Designing a minibinder against ribosomal protein mL53

The target is large ribosomal subunit protein mL53 from Hyloidea.

Target sequence: MAAAKGMNVVLKSVRSISVRLCPLRPNVQSTREFLEVINIKKIRTTNTNCKIDVDVRHDNSEPVVDILFGDGERLVIKSENVTCKEMLAKLSAVCSTKDQQAKEKK

Starting binder sequence: GLKYYKDFSLEEQLKFLKEWIKNLSPKIAKKILKSIIKYYKENKPDIEKIFASAKKPYKSPEEVLKKYEEILKKYDEDGSDKSYDDIAEAIKNN

The two are predicted to dock like this:
């Protein structure tokens, strides 16, 4: 029984997530998994204003996960050789830092 | 290398695509399907090149396109069966 490893992600600090991929390309499985995970209700409800979109390409370009935070900062992951777990871990870490910074500045 | 990638035929990759879109919202799933279908229809030389470069069994681009169209039709039919589409049309005609 695998733990739902992305289930700790809180999207409070995230304004939008754009997932770009060529679905016919072989090296997009982790990017597909990432899109599935952030669409889970538990994660989506942490920020109902976060826009999640997919950008379907057919030009054989590498997959990209593009995350725009509420403070204007952007995290861009060239996800071809990055596992879904690694992407979620990076996202969760940045979100946690930004959430903590917001609390401390009150 | 990409060991995980090399273990899948094109047919297996298409199966994963189908399972993938089932786990997404219908709006996102339709967007993906419509984009793939449009690409198959408008870019046959590119699709043939992809199939020629893949180490896969016999399936042709045309067979794959028909399967994608069948899946898209199910999304539309399920929405029609679940939604009030038939009721809405009757109201419009009255």
């Amino acid at each position: 029984m695998a733990a739902a490893k992305g289930m700790n992600v809180v999207l409070k600090s995230v304004r939008s997530i754009s997932v770009r991929l060529c679905p016919l390309r072989p090296n997009v499985q982790s990017t597909r998994e990432f899109l599935e995970v952030i669409n889970i209700k538990k994660i989506r409800t942490t920020n109902t204003n976060c826009k999640i979109d997919v950008d379907v390409r057919h030009d054989n370009s590498e997959p990209v996960v593009d995350i725009l935070f509420g403070d204007g900062e952007r995290l861009v992951i060239k996800s071809e050789n990055v596992t879904c777990k690694e992407m979620l871990a990076k996202l969760s870490a940045v979100c946690s830092t930004k959430d903590q910074q917001a609390k401390e500045k009150k | 290398g990409l060991k995980y990638y090399k273990d899948f035929s094109l047919e297996e990759q298409l199966k994963f695509l189908k399972e993938w879109i089932k786990n997404l919202s219908p709006k996102i799933a339709k967007k993906i399907l419509k984009s793939i279908i449009k690409y198959y229809k408008e870019n046959k030389p590119d699709i043939e090149k992809i199939f020629a470069s893949a180490k896969k069994p016999y399936k042709s681009p045309e067979e794959v396109l028909k399967k994608y169209e069948e899946i898209l039709k199910k999304y539309d039919e399920d929405g029609s069966d679940k939604s009030y589409d038939d009721i809405a049309e009757a109201i419009k005609n009255n």

All structures and binding effects described here are predicted by computation, and none has been measured in a laboratory.

What happens when the binder has isoleucine in place of Leu17 and valine in place of Pro61? Predicted affinity increases, and this candidate becomes the parent sequence. In the first helix, Leu17 only grazes the target's Pro23, whereas isoleucine rests against the target's Leu24, a natural hydrophobic partner. Position 61, in the third helix, makes no lasting target contact either way. The new packing may explain the gain, though the substitutions are not tested separately.

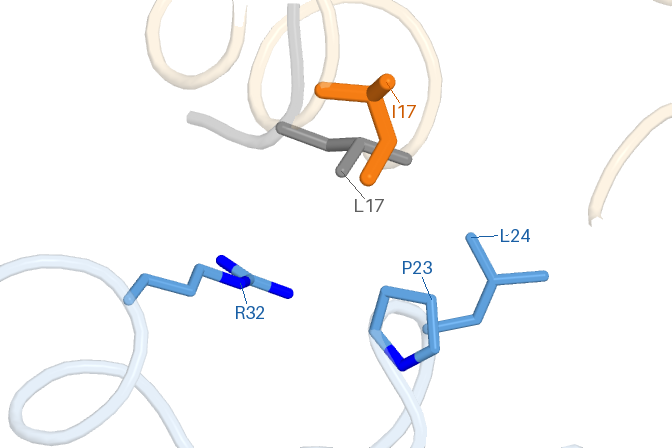
Isoleucine in place of Leu17 near target Pro23, Leu24 and Arg32, with the old side chain gray, the new one orange and target residues blue. The close-ups each come from a single predicted structure, whose polar contacts are dashed; a bond that most other predictions lack is treated as absent in the text.

How does proline in place of Leu2 fare? It is predicted to improve binding and is carried forward. Neither residue holds a contact with the target from this loop at the start of the binder, so contacts do not explain the result.

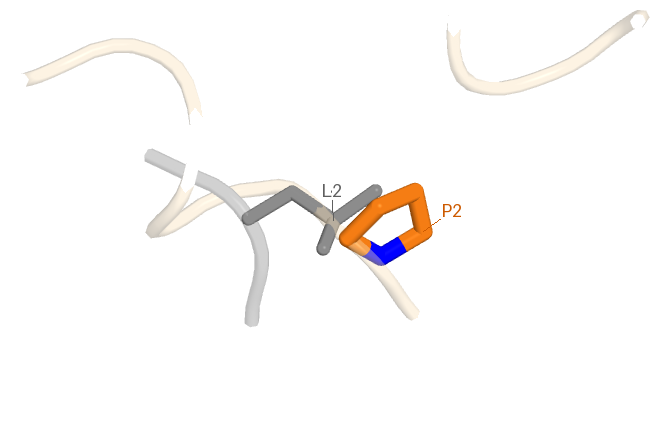
Proline in place of Leu2, with no target residue near enough to draw.

What about tyrosine in place of Ile28 with serine in place of Tyr39, both in the binder's second helix? Predicted affinity decreases sharply, so the parent sequence stays. Ile28 sits against the target's Leu35, Ile52 and Val54; tyrosine keeps only Ile52 of these and reaches Asn39. Serine trades Tyr39's packing on the target's His58 for a hydrogen bond. The binder also shifts position, and lost hydrophobic packing at either site could be responsible.

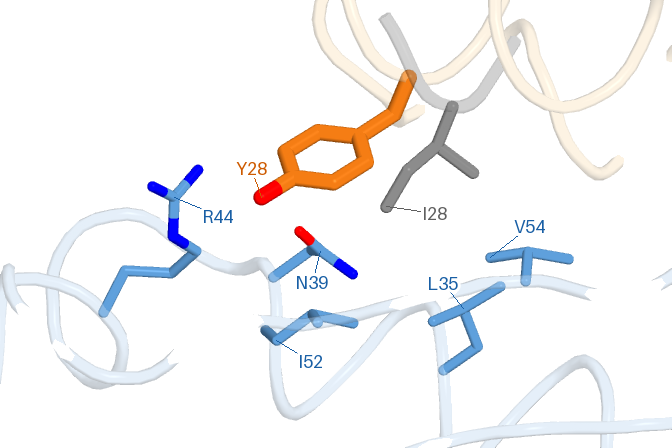
Tyrosine in place of Ile28, with target Leu35, Asn39, Arg44, Ile52 and Val54.

What comes of threonine in place of Gly1 and methionine in place of Ile28? The candidate is predicted to bind worse and is set aside. Threonine loses the terminal glycine's faint contact with the target's His58. Methionine keeps all of isoleucine's partners and adds the target's Asn39, but the binder's Trp20 and Asn23 lose hydrogen bonds to the target. The longer side chain may nudge neighboring contacts out of place.

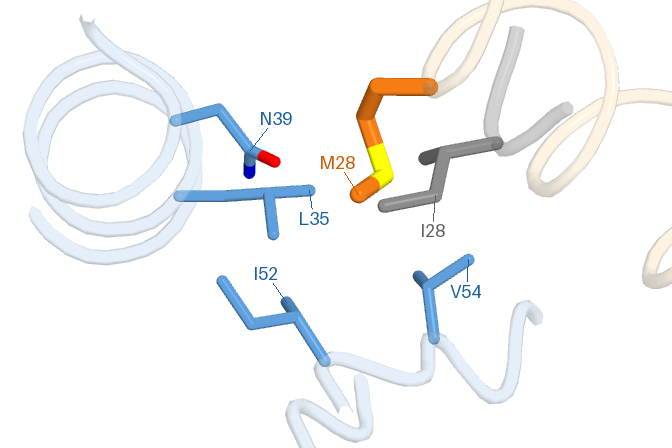
Methionine in place of Ile28, with target Leu35, Asn39, Ile52 and Val54.

How does the binder respond to leucine in place of both Ile36 and Asp85? It is more likely to bind, by the model, and both substitutions join the parent sequence. In the second helix, Ile36 merely brushes the target's Pro23 and His58, while leucine packs against the His58 ring. The binder's Tyr5 also gains contacts with the target's Cys22 and His58. Position 85, in the fourth helix, has no stable target contact, so a closer fit around His58 is a plausible but unproven cause.

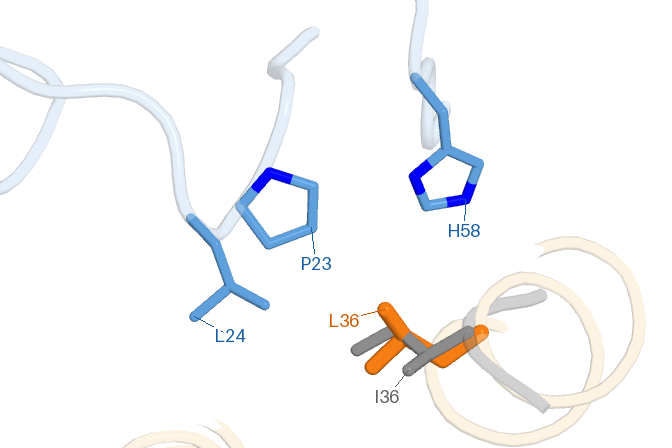
Leucine in place of Ile36, with target Pro23, Leu24 and His58.

What follows from tyrosine in place of Lys31 with serine in place of Tyr39? The pair is predicted to impair binding severely and is dropped. From the second helix, Lys31 forms a salt bridge with the target's Asp53, packs against its Val54 and hydrogen bonds to that residue's backbone. Tyrosine lacks the charge for that bridge, and serine has no ring to lay against the target's His58. No reliable bound arrangement emerges, so the new contacts are unknown.

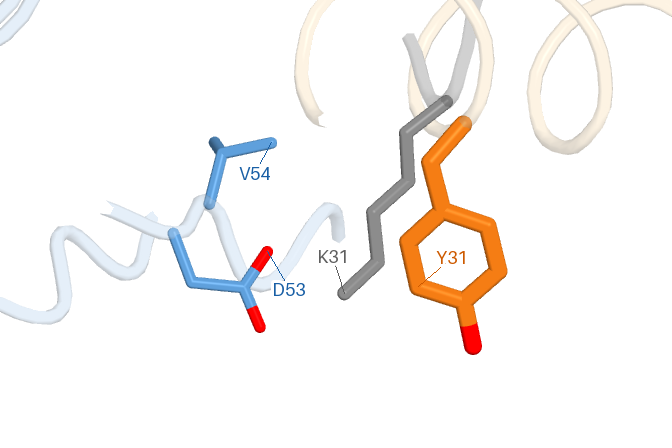
Tyrosine in place of Lys31, overlaid on the earlier design's pose, with target Asp53 and Val54.

How about phenylalanine in place of the binder's Leu24 and glutamine in place of Leu36? This candidate is predicted to bind far worse and is not kept. In the loop after the first helix, phenylalanine retains leucine's contacts with the target's Leu35 and Glu36 and adds Asn39. Glutamine hydrogen bonds to the target's His58 where leucine packed against it. The binder's Tyr5 and Ile17 lose contacts, perhaps because of extra bulk at one site or polarity at the other.

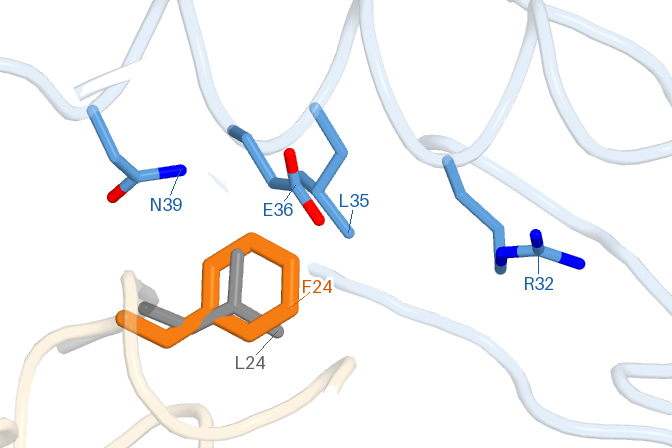
Phenylalanine in place of binder Leu24, with target Arg32, Leu35, Glu36 and Asn39.

What does isoleucine in place of Phe16 do? Predicted affinity increases, giving a new parent sequence. Phenylalanine at this first-helix position lies against the target's Leu24, while isoleucine reaches both Leu24 and Arg32. The compact, branched side chain probably fits better between the leucine and the arginine's hydrocarbon stem.

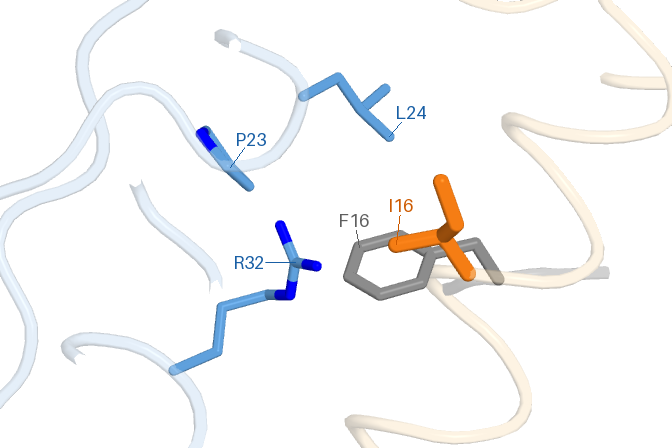
Isoleucine in place of Phe16, with target Pro23, Leu24 and Arg32.

And histidine in place of neighboring Ile17? The binder becomes much less likely to bind, by the model, so isoleucine stays. Histidine still touches the target's Leu24 and adds Pro23, but the binder's Tyr5 loses its hold on the target's Cys22, Arg25 and Arg57. A polar ring seems a poor match for this nonpolar surface.

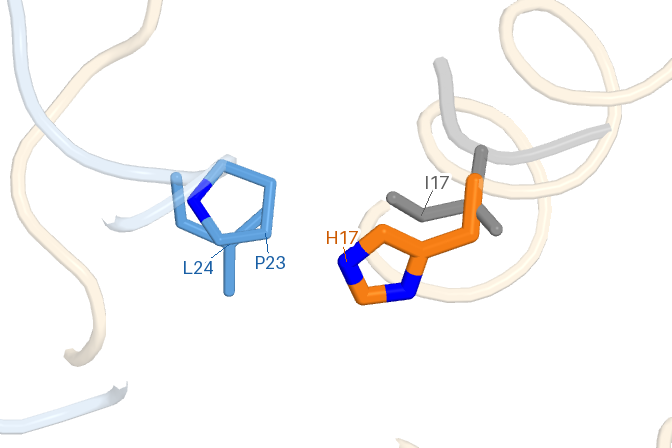
Histidine in place of Ile17, with target Pro23 and Leu24.

What is the effect of phenylalanine in place of Tyr84? Predicted affinity is essentially unchanged, and the parent sequence keeps tyrosine. From the fourth helix, Tyr84 only skims the target's Asn39 and Arg44, and phenylalanine makes no persistent contact. The hydroxyl group appears to contribute little.

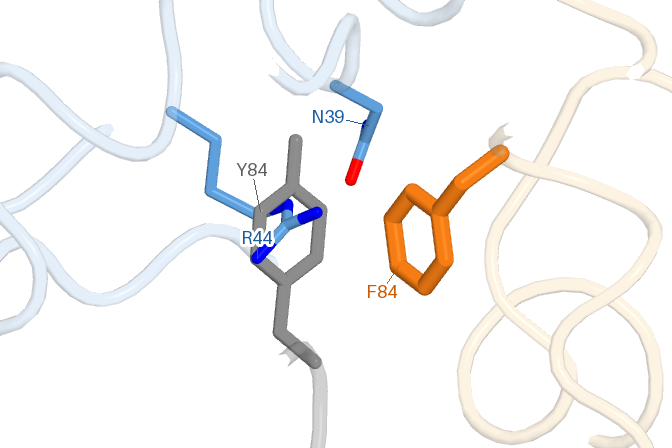
Phenylalanine in place of Tyr84, with the old binder overlaid on the new pose and target Asn39 and Arg44 drawn.

How does a candidate fare with glutamate in place of Pro2 and methionine in place of Gln13? Predicted affinity decreases greatly, and neither is retained. Glutamate loses proline's slight contact with the target's Asn60, while methionine, in the first helix, packs on the target's Leu24 as glutamine does. The binder's Tyr5 again loses contacts. Removing the rigid proline may loosen its loop, though methionine could also be responsible.

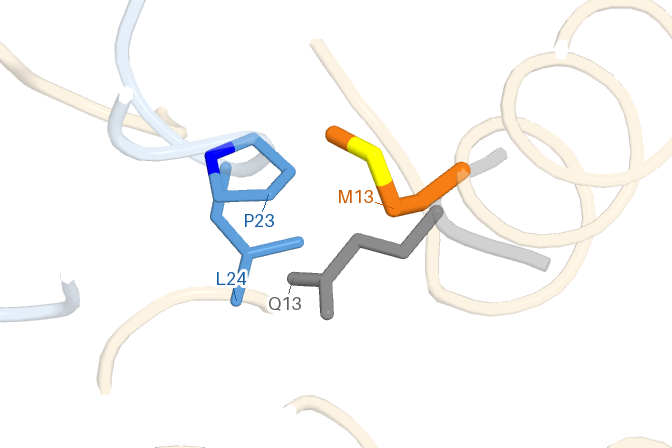
Methionine in place of Gln13, with target Pro23 and Leu24.

What if the only substitution is valine in place of Gln13? It is predicted to impair binding, so glutamine remains. The shorter valine hardly reaches the target's Leu24, the binder shifts, and its Tyr5 loses contacts. Length may matter, but the methionine candidate suggests that reaching Leu24 is no guarantee.

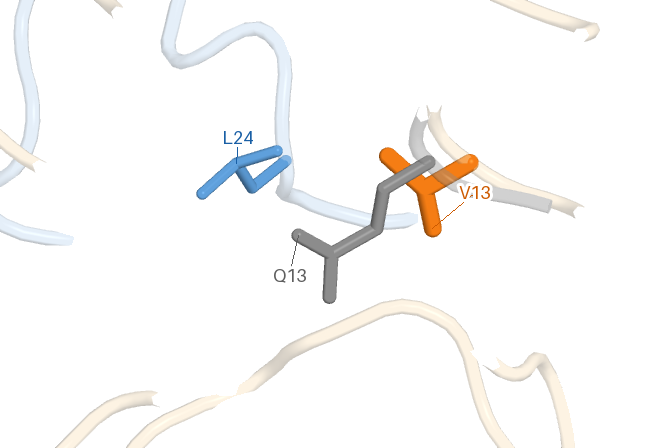
Valine in place of Gln13, with target Leu24.

What results from leucine in place of Asp7 and valine in place of Ile28? The candidate is predicted to bind worse and is discarded. In the binder's opening loop, leucine contacts the target's Pro26 just as aspartate does. Valine, one carbon smaller than isoleucine, keeps the target's Val54 but loses Leu35 and Ile52. An underfilled hydrophobic patch is a likely cause, although the substitutions come together.

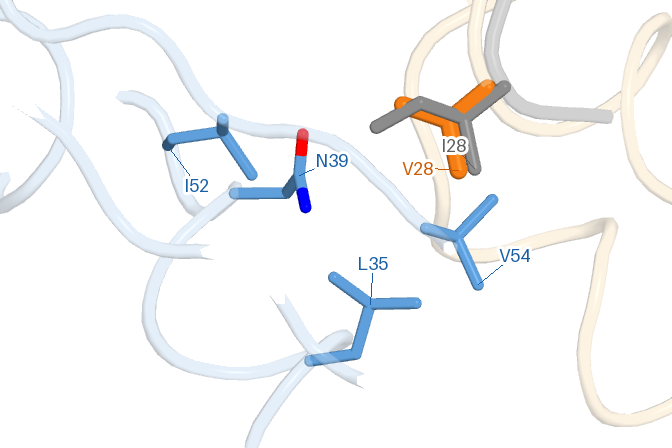
Valine in place of Ile28, with target Leu35, Asn39, Ile52 and Val54.

What about phenylalanine in place of Tyr40, in the second helix? Predicted affinity decreases, and tyrosine is retained. Tyr40 makes only a glancing contact with the target's Leu24, which phenylalanine loses, and the binder's Tyr5 gives up several contacts. The hydroxyl might help position that loop, but the direct contacts explain little.

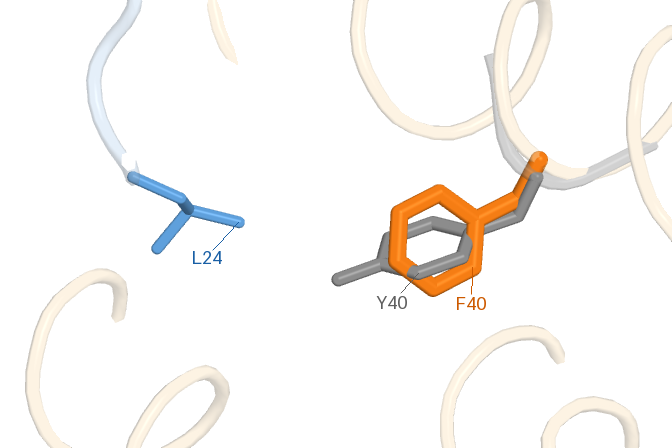
Phenylalanine in place of Tyr40, with target Leu24.

What happens with asparagine in place of Tyr5? The binder is less likely to bind, by the model, and the parent sequence stands. Tyrosine lies against the target's Cys22, Leu24, Arg25 and His58, and hydrogen bonds to His58 and the Arg57 backbone. Asparagine touches Leu24, Arg25 and Pro26 and bonds to the Leu24 backbone, but loses Cys22, Arg57 and His58. It seems too short to bridge the two target loops.

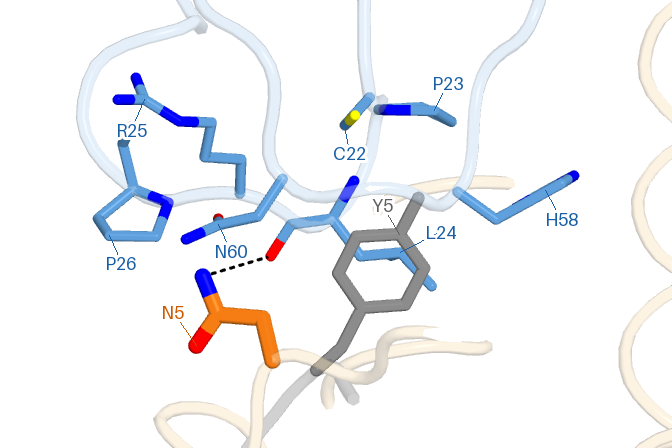
Asparagine in place of Tyr5, with target Cys22 through Pro26, His58 and Asn60.

How does tyrosine in place of Trp20 fare alongside glutamate in place of Ala88? The candidate is predicted to bind much worse and is rejected. From the first helix, Trp20 covers the target's Leu21, Pro23, Arg32, Leu35 and Glu36 and hydrogen bonds to the Arg32 backbone. Tyrosine gains the target's Val28 but loses Leu35, Glu36 and the hydrogen bond, and the binder shifts. Glutamate, in the fourth helix, just grazes the target's Ile40, so losing the broad indole ring is the likelier cause.

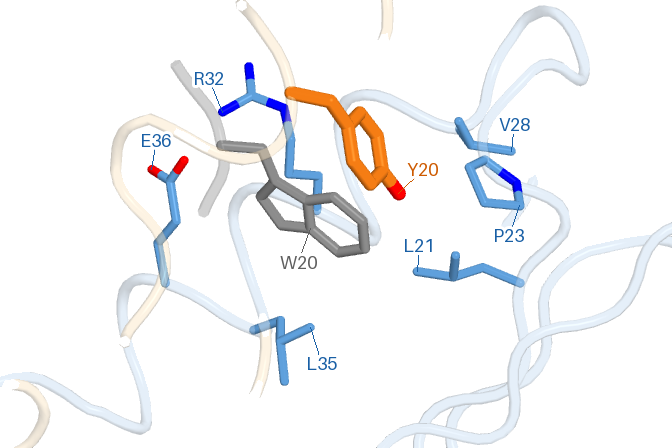
Tyrosine in place of Trp20, with target Leu21, Pro23, Val28, Arg32, Leu35 and Glu36.

What comes of tyrosine in place of both Ile16 and Leu36? Predicted affinity decreases steeply, leaving the parent sequence unchanged. Tyr16 keeps the target's Leu24 and Arg32 and adds a hydrogen bond to Arg32, while Tyr36 spreads from the target's His58 to Pro23 and Val56. Yet the binder's Tyr5 loses Cys22, Arg25 and Arg57 on the target. Either bulky ring may disturb the fit despite its extra contacts.

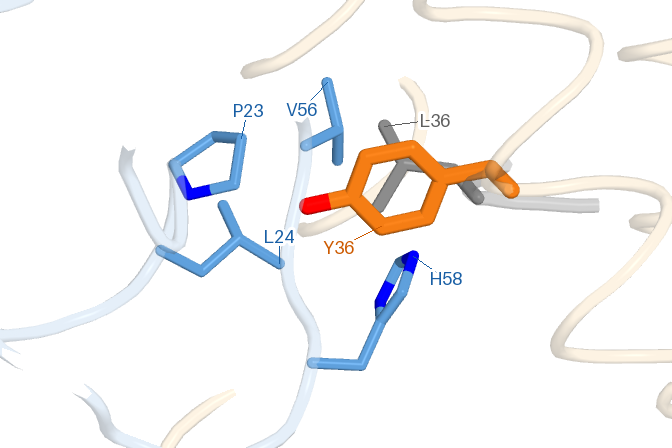
Tyrosine in place of Leu36, with target Pro23, Leu24, Val56 and His58.

The best design overall carries Pro2, Ile16, Ile17, Leu36, Val61 and Leu85. It is predicted to bind far better than the starting binder, with a confidently modelled interface.

Final binder sequence: GPKYYKDFSLEEQLKIIKEWIKNLSPKIAKKILKSLIKYYKENKPDIEKIFASAKKPYKSVEEVLKKYEEILKKYDEDGSDKSYLDIAEAIKNN

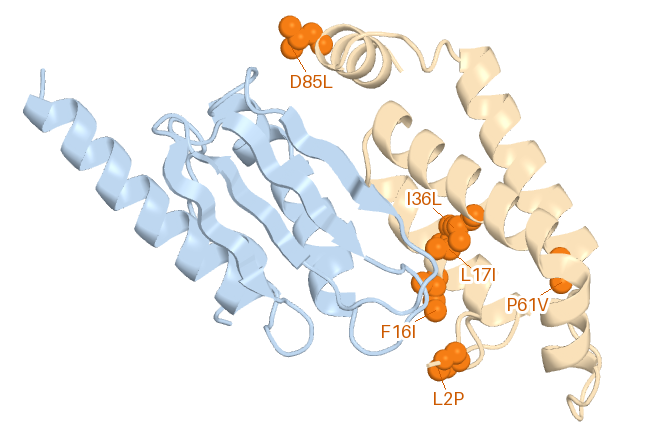
The final complex, with the target pale blue, the binder pale orange and side chains that differ from the start as orange spheres.

What does this target want from a binder? The predictions favor tryptophan at binder position 20, against the target's helix around Arg32 and Leu35, and tyrosine at 5, bridging the target loops that carry Cys22 and His58. They favor isoleucines at 16 and 17 and glutamine at 13 around the target's Leu24, with Tyr40 retained nearby. Evidence from paired substitutions also supports proline at 2, leucine at 24, isoleucine at 28 on the target's hydrophobic patch, positively charged lysine at 31 opposite the target's Asp53, and leucine at 36 and tyrosine at 39 against its His58.

The predictions disfavor a polar ring at 17 and shorter side chains at 5 and 13. Less certainly, they disfavor resizing position 28, aromatic rings at 16, 24 and 36, and trading packing on the target's His58 for a hydrogen bond. Extra contacts at one site often accompany lower predicted affinity when the binder's Tyr5 loses its grip.